Nanobody variants against a putative glutamine amidotransferase from Meiothermus luteus

The starting design was a 126-residue nanobody that met the amidotransferase through its CDR2 and CDR3 loops. Residues are numbered sequentially along each chain. All structures and outcomes here were computed, not measured.

Target: MDPRHYGETPHPKLGEVSPERDAHELFLARYAAEKGLPTLGVCRGVQVMNVALGGSLHQDLPAQGFADAGHYQKSPPPALAHSLRQVAESPLARLFPEGFPVNSYHHQGIKALGKDLKPIAVAPDGLVEAVMLEDHPFFLGVQWHPELLQDHWALFGLLGR

Starting design: QVQLVESGGGLVQAGGSLRLSCAVSGRTSSIYVMGWFRQAPGKEREFVATIYSSRDVTLYADSVKGRFTISRDTAKNMVFLQMNSLKIEDTALYYCAVGTREGGRYYGFGYGMAYWGQGTQVTVSS

Predicted starting complex, target first:
Amino acid sequence: MDPRHYGETPHPKLGEVSPERDAHELFLARYAAEKGLPTLGVCRGVQVMNVALGGSLHQDLPAQGFADAGHYQKSPPPALAHSLRQVAESPLARLFPEGFPVNSYHHQGIKALGKDLKPIAVAPDGLVEAVMLEDHPFFLGVQWHPELLQDHWALFGLLGR
Amino acid sequence: QVQLVESGGGLVQAGGSLRLSCAVSGRTSSIYVMGWFRQAPGKEREFVATIYSSRDVTLYADSVKGRFTISRDTAKNMVFLQMNSLKIEDTALYYCAVGTREGGRYYGFGYGMAYWGQGTQVTVSS
């Protein structure tokens, strides 16, 4: 994502950005948050949700002190990279124990949280990897790839409710 | 609007124990996470342990897991770090820190309005 959406200058290790995709996705996320539309953000999706609500991103996790945390695994996506701990009440409690394993394929992550986004699960290094809006029918974002983990597919069922 | 005062540091032999305390005052109802960080000479500040006020969920750095225990006393607005089986590499300046929810935002460590103490020195000798 173009860091100018959260008032930052591009880091040398930012990687590729798509300004048109950024603008479209940020609009949709803001609209869904404002109108109470049920929303699940996955991987990039949670980052878009965070920025749409006024938050920021770590543009490159290794360069910003997260190099040893396993946030970009070298193994295939169905393999697990690290655990998360649930740190607040959320719909995730119906699907997962307090500590549960995830895959990880991201070099960016949530830095400052957007307005009203509550951290609900964190990585062992403290990086926020799941968020929700408290006063919304369903607005949930996750940083890992649950679509690639068969035992996490129930997460998508929360959206259909 | 949150003040933090650490205590309990000192000199201890390897294999010994220390208990760090952090007195938290001010707008304590806004605190959602409390933690301990440390900085050894010539190194960056590193995460040691955190405790989330919802459910008292604890996280530990791998280097201290099984040896250190974070806890809190809500009635006294205190957070503690029990350090057992201390090693020479645990020598550092230890900081208490808190993350708050202010203006609808959750502020974490190093992000926005997180509050830090002055630090207390722990020195482990052989």
């Amino acid at each position: 994502m173009d860091p100018r959406h959260y008032g930052e200058t591009p880091h040398p290790k930012l990687g590729e950005v798509s300004p048109e995709r950024d603008a479209h996705e940020l609009f949709l996320a803001r609209y869904a948050a404002e109108k109470g539309l049920p929303t699940l953000g996955v991987c990039r999706g949670v980052q878009v949700m965070n920025v749409a609500l006024g938050g920021s991103l770590h543009q490159d996790l290794p360069a910003q002190g997260f190099a040893d945390a396993g946030h970009y695994q070298k193994s295939p996506p169905p393999a697990l990279a690290h655990s998360l701990r649930q740190v607040a009440e959320s719909p995730l409690a119906r699907l997962f124990p307090e500590g549960f394993p995830v895959n990880s394929y991201h070099h960016q992550g949530i830095k400052a949280l957007g307005k009203d986004l509550k951290p609900i699960a964190v990585a062992p290094d403290g990086l926020v990897e799941a968020v929700m809006l408290e006063d919304h029918p369903f607005f949930l974002g996750v940083q890992w790839h649950p679509e690639l983990l068969q035992d996490h597919w129930a997460l998508f069922g929360l959206l259909g409710r | 609007q949150v003040q933090l005062v650490e205590s309990g540091g000192g000199l201890v032999q390897a294999g010994g124990s220390l208990r760090l305390s952090c007195a938290v005052s001010g707008r304590t109802s806004s605190i959602y996470v409390m933690g301990w960080f440390r900085q050894a000479p010539g190194k960056e500040r590193e995460f040691v342990a955190t405790i989330y006020s919802s459910r008292d969920v604890t996280l530990y750095a791998d280097s201290v897991k099984g040896r250190f225990t974070i806890s809190r006393d809500t009635a006294k607005n205190m957070v503690f770090l029990q350090m057992n089986s201390l090693k020479i590499e645990d020598t550092a300046l230890y900081y208490c820190a808190v993350g708050t929810r202010e203006g609808g935002r959750y502020y974490g460590f190093g992000y926005g309005m997180a509050y830090w103490g002055q630090g207390t020195q722990v020195t482990v000798s052989s």

In CDR2, Tyr52, Val57 and Leu59 covered the target's Arg85, Val87, Glu98 and Val122. In CDR3, Tyr106 lay against target residues Leu117 to Pro119, and Gly104 paired backbones with the target's Asp116. Each variant was built on the best design up to that point, called the template.

Threonine in place of Tyr52, with tryptophan in place of Val57, likely disfavored complex formation. These CDR2 residues had shared the target's Val87, and the variant could not be placed reliably. Either the lost ring or the added bulk may have spoiled the fit.

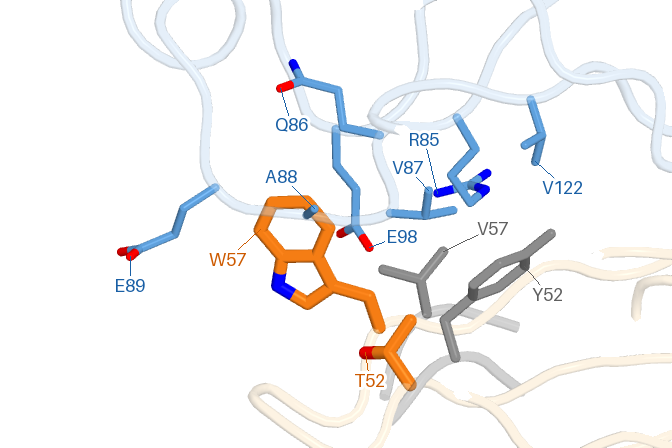
Thr52 and Trp57 near target Arg85, Val87 and Val122, with old side chains gray, new ones orange and target residues blue. In every panel, a dashed line is a polar contact in that particular model; the description keeps to bonds found in a majority of the models.

CDR3 was altered by glutamine in place of Arg105 and alanine in place of Tyr106. The modelled grip loosened greatly, leaving no dependable pose. The arginine had hydrogen-bonded to the target's Gly54 backbone, and alanine offered little of the tyrosine's packing surface.

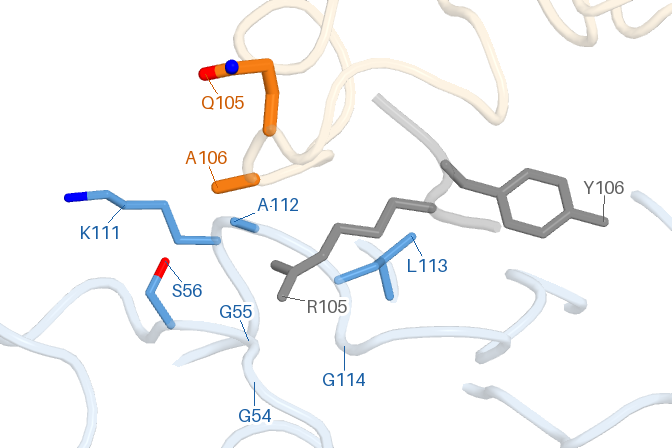
Gln105 and Ala106 overlaid on the template's pose, near target Gly54, Lys111 and Leu113.

Against the template, phenylalanine in place of Tyr32 and methionine in place of Phe109 were predicted to make a better binder. Position 32, in CDR1, only grazed the target's Pro119 before and after. In CDR3, Phe109 had made no consistent contact, whereas Met109 settled against the target's Leu113, Pro119 and Val128. A flexible nonpolar chain plausibly suited this patch, though neither mutation was tried alone. The variant became the template.

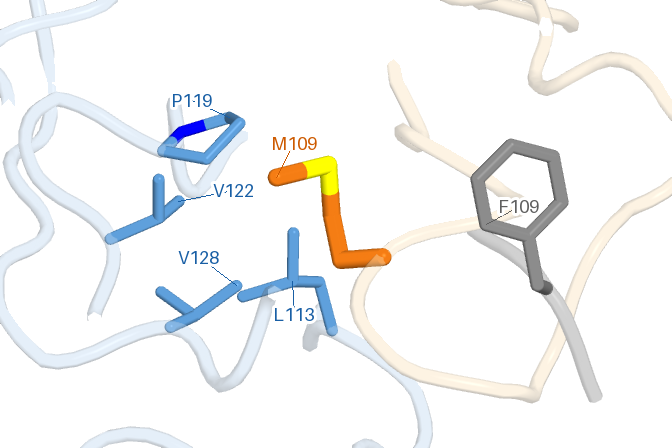
Met109 by target Leu113, Pro119 and Val128, with the previous binder overlaid on the new pose.

With serine in place of Tyr106, the binder was expected to bind far more weakly, and it found no credible pose. This lone mutation suggested that a small hydroxyl side chain could not replace the ring lying along the target's Leu117, Lys118 and Pro119.

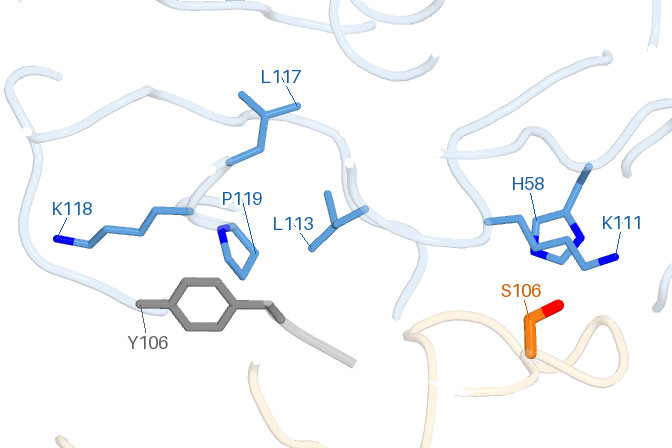
Ser106 overlaid on the template's pose, near target Leu117, Lys118 and Pro119.

With asparagine in place of Tyr52 and leucine in place of Arg105, the predicted interface was much less stable. Its arrangement was unresolved. Tyr52 had covered the target's Val87 and Val122, while Arg105 had bonded to target Gly54 and rested on Lys115. Asparagine is poor cover for valines and leucine's side chain cannot hydrogen-bond, so either could have been responsible.

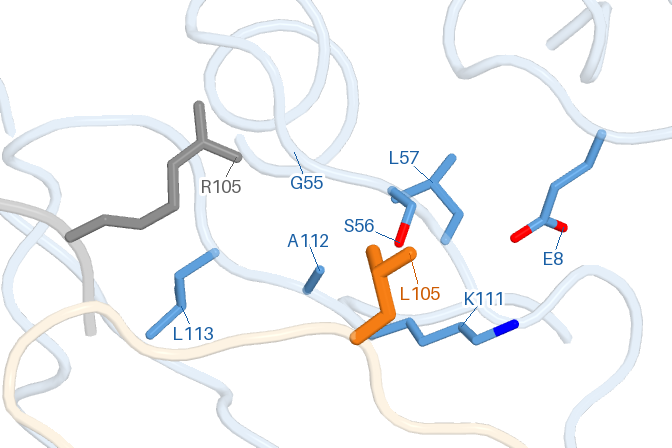
Leu105 overlaid on the template's pose, near target Gly55, Lys111 and Leu113.

Predicted binding fell sharply with asparagine in place of Tyr106, and no trustworthy pose emerged. Like serine, the amide probably lacked the broad, flat face needed against the target's Leu117 to Pro119.

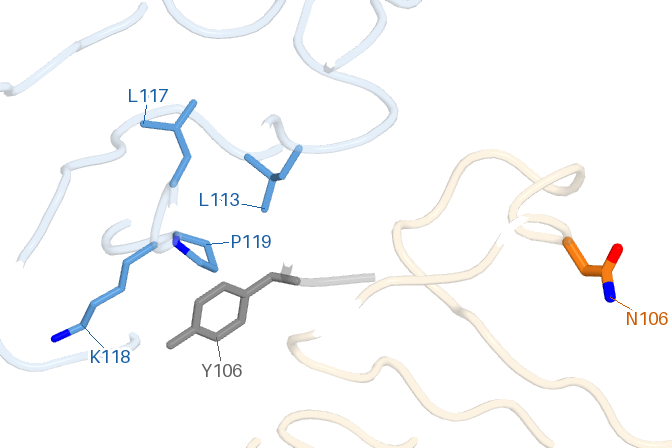
Asn106 overlaid on the template's pose, near target Leu113, Leu117 and Pro119.

Aspartate in place of Gly112 likely favored complex formation. Neither residue kept in touch with the target, but the binder's neighboring Tyr111 gained a hydrogen bond to the target's Pro124 backbone. Replacing a flexible glycine may have steadied CDR3. This variant became the template.

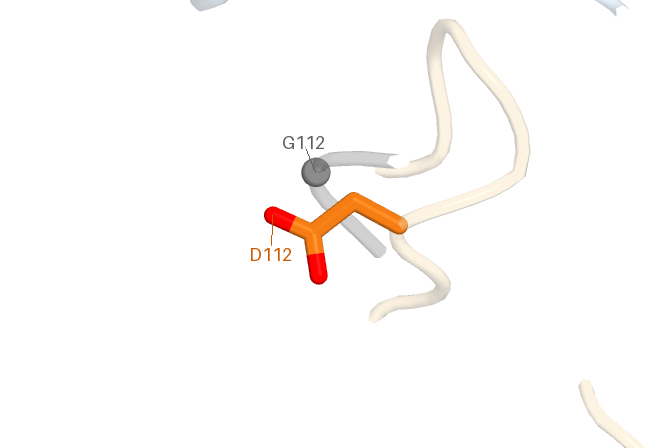
Asp112, with no target residue near enough to draw.

The binder was altered by isoleucine in place of Phe32 and lysine in place of Tyr111, and its modelled grip loosened. Ile32 lost the faint contact with target Pro119. Tyr111 had lain along the target's Pro124 to Gly126, but lysine reached instead for Gly65 and Phe66. The binder's Gly110 also lost its backbone bond to target Gly126. New CDR2 contacts apparently did not compensate.

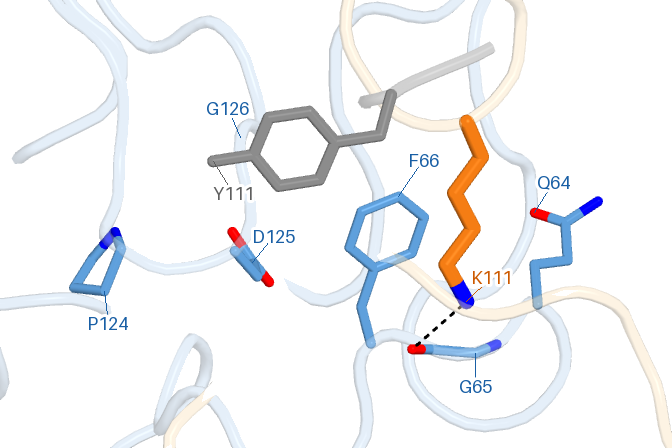
Lys111 with target Gly65, Phe66 and Pro124 to Gly126.

Valine in place of Leu59, with serine in place of Tyr111, was predicted to leave a far poorer binder. No pose was convincing. Both side chains were shortened, possibly withdrawing CDR2 from the target's Arg85 and CDR3 from its Pro124 loop.

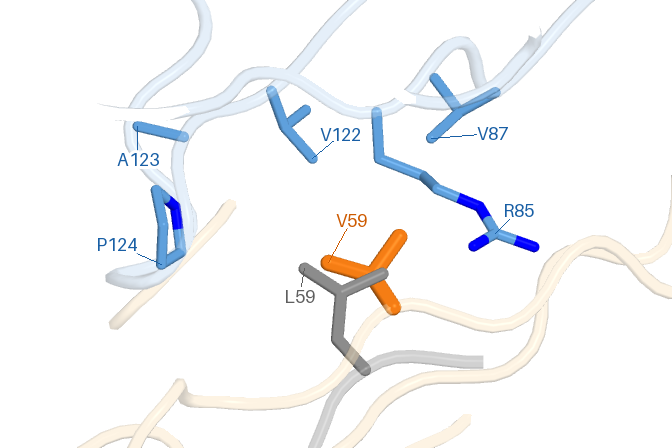
Val59 near target Arg85, Val87 and Val122.

With phenylalanine in place of Tyr52 and serine in place of Ala114, the binder was expected to bind about as strongly as before. Phe52 kept the target's Val87 but not Val122, and Ser114, in CDR3, stayed clear as alanine had. The binder's Arg55 and Val57 gained packing on target Val87, perhaps offsetting hydrogen bonds lost by Gly110 and Tyr111. The template was kept.

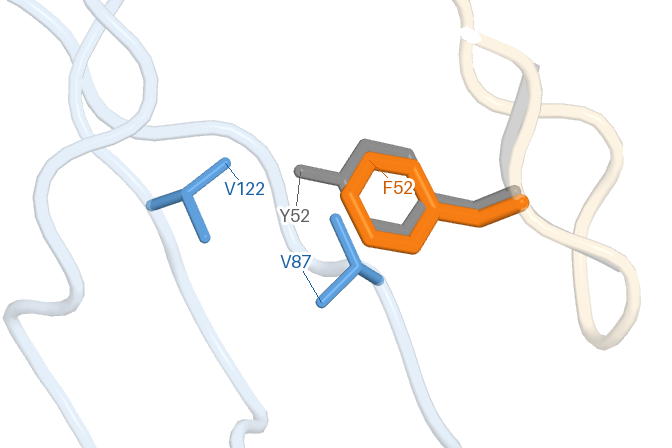
Phe52 beside target Val87 and Val122.

With alanine in place of Ser54 and threonine in place of Val57, both in CDR2, the predicted interface was more stable. Ala54 packed against the target's Ala88, which serine had only brushed. Thr57 kept valine's contacts with target Arg85 and Glu98, reached Val87, and hydrogen-bonded to Glu98 and the Gln86 backbone. A valine-like shape bearing a hydroxyl seemed to suit this partly polar site, though the mutations were not separated. Both passed into the new template.

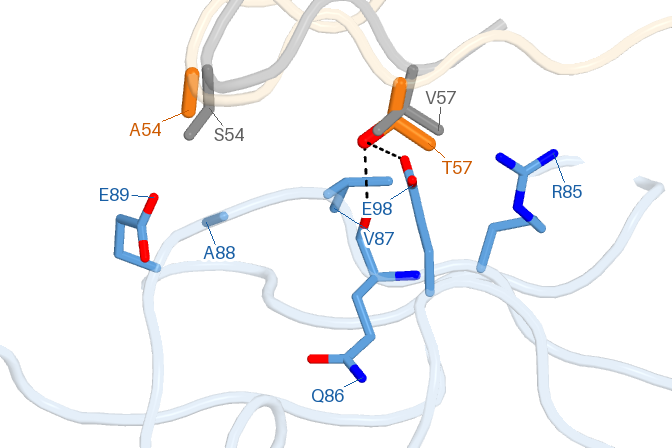
Ala54 and Thr57 with target Arg85 to Glu89 and Glu98.

Predicted binding dropped steeply with leucine in place of Phe32 and tyrosine in place of Gly110, and the binder's position became uncertain. Phe32 had been peripheral, but Gly110 had paired backbones with the target's Gly126, a close approach that a ring might obstruct.

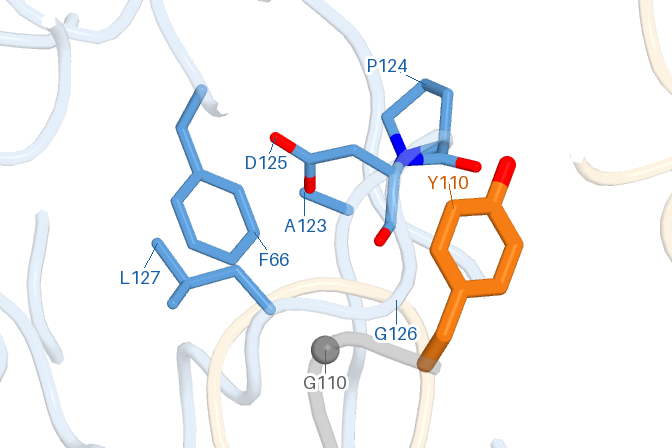
Tyr110 overlaid on the template's pose, near target Phe66, Asp125 and Gly126.

Methionine in place of Gly110 likely disfavored complex formation. It traded the backbone bond for packing on the target's Asp125 and Gly126, while the binder's Tyr111 lost its hold on that loop. The new side chain appeared to displace its neighbor.

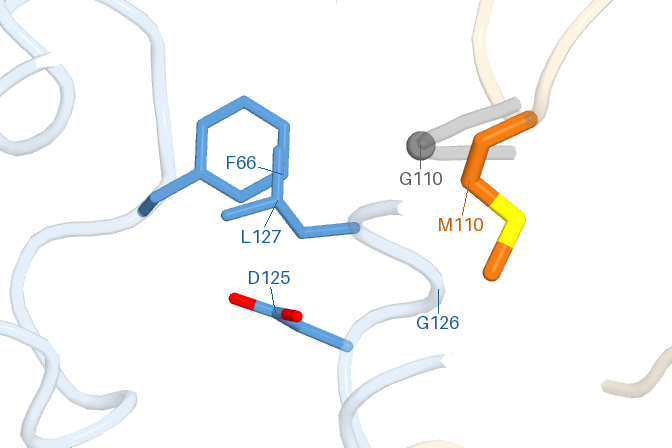
Met110 beside target Phe66, Asp125 and Gly126.

CDR3 was altered by histidine in place of Gly104, and the modelled grip loosened severely. No reliable pose remained. Glycine's backbone bond to the target's Asp116 may have required a tight approach, or a backbone shape, that histidine could not manage.

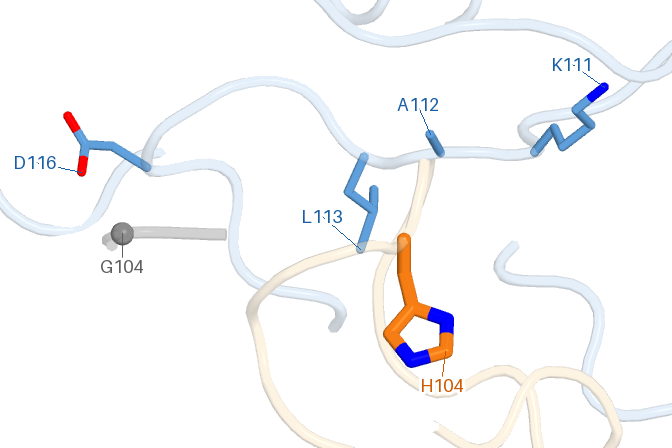
His104 overlaid on the template's pose, near target Leu113 and Asp116.

Leucine in place of Ser53, with methionine in place of Gly110, was predicted to give a poorer binder. Position 53, in CDR2, stayed off the target. Met110 again replaced the backbone bond with packing on target Gly126, and Tyr111 lost the target's Pro124 and Asp125. A salt bridge from binder Arg101 to target Glu134 evidently did not make up for this.

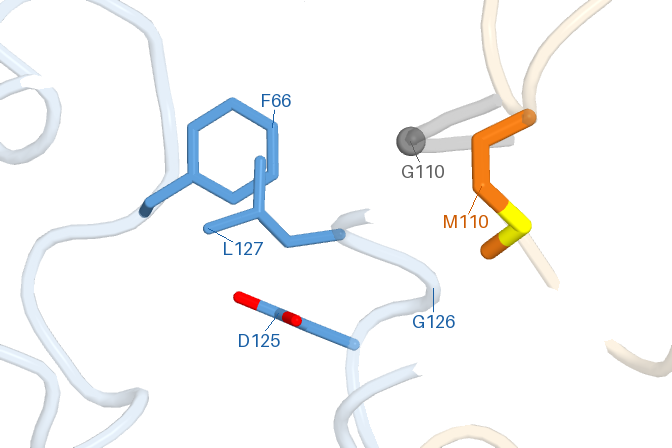
Met110 with target Asp125, Gly126 and Leu127.

With arginine in place of Tyr52 and histidine in place of Tyr106, the binder was expected to bind far more weakly and had no clear pose. Arginine would bring charge to the target's Val87 and Val122, and histidine a smaller, more polar ring to its Leu117 to Pro119. Either could have cost packing.

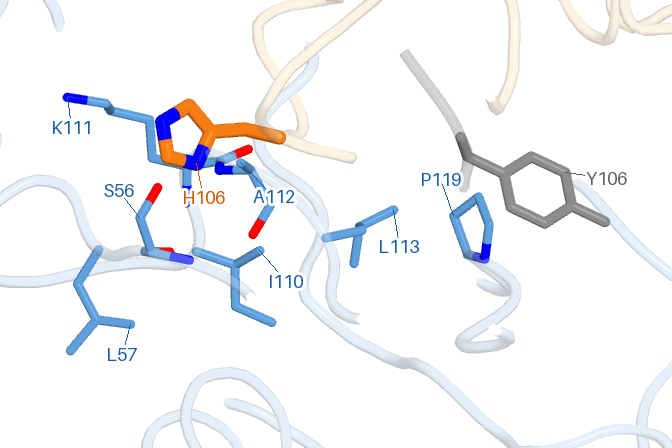
His106 overlaid on the template's pose, near target Lys111, Leu113 and Pro119.

The best design overall carried Phe32, Ala54, Thr57, Met109 and Asp112. It was predicted to bind far better than the start, with moderate confidence in its interface.

Final design: QVQLVESGGGLVQAGGSLRLSCAVSGRTSSIFVMGWFRQAPGKEREFVATIYSARDTTLYADSVKGRFTISRDTAKNMVFLQMNSLKIEDTALYYCAVGTREGGRYYGMGYDMAYWGQGTQVTVSS

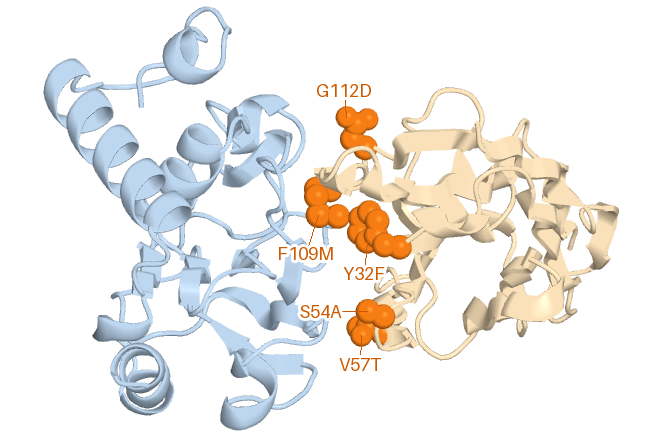
The final complex, with the target pale blue, the binder pale orange and the changed side chains as orange spheres.

In CDR2, the predictions favored an aromatic ring at 52 over the target's Val87, alanine at 54 against its Ala88, threonine at 57 bonding to its Gln86 and Glu98, and leucine at 59 across its Arg85 and Val122. These preferences all rested on paired mutations.

In CDR3, they favored tyrosine at 106 and methionine at 109 around the target's Pro119, arginine at 105 bonding to target backbone, and tyrosine at 111 along its Pro124 loop, apparently helped by aspartate at 112. The clearest things to avoid were small polar residues at 106 and bulky replacements for Gly104 and Gly110, whose backbones met the target's Asp116 and Gly126.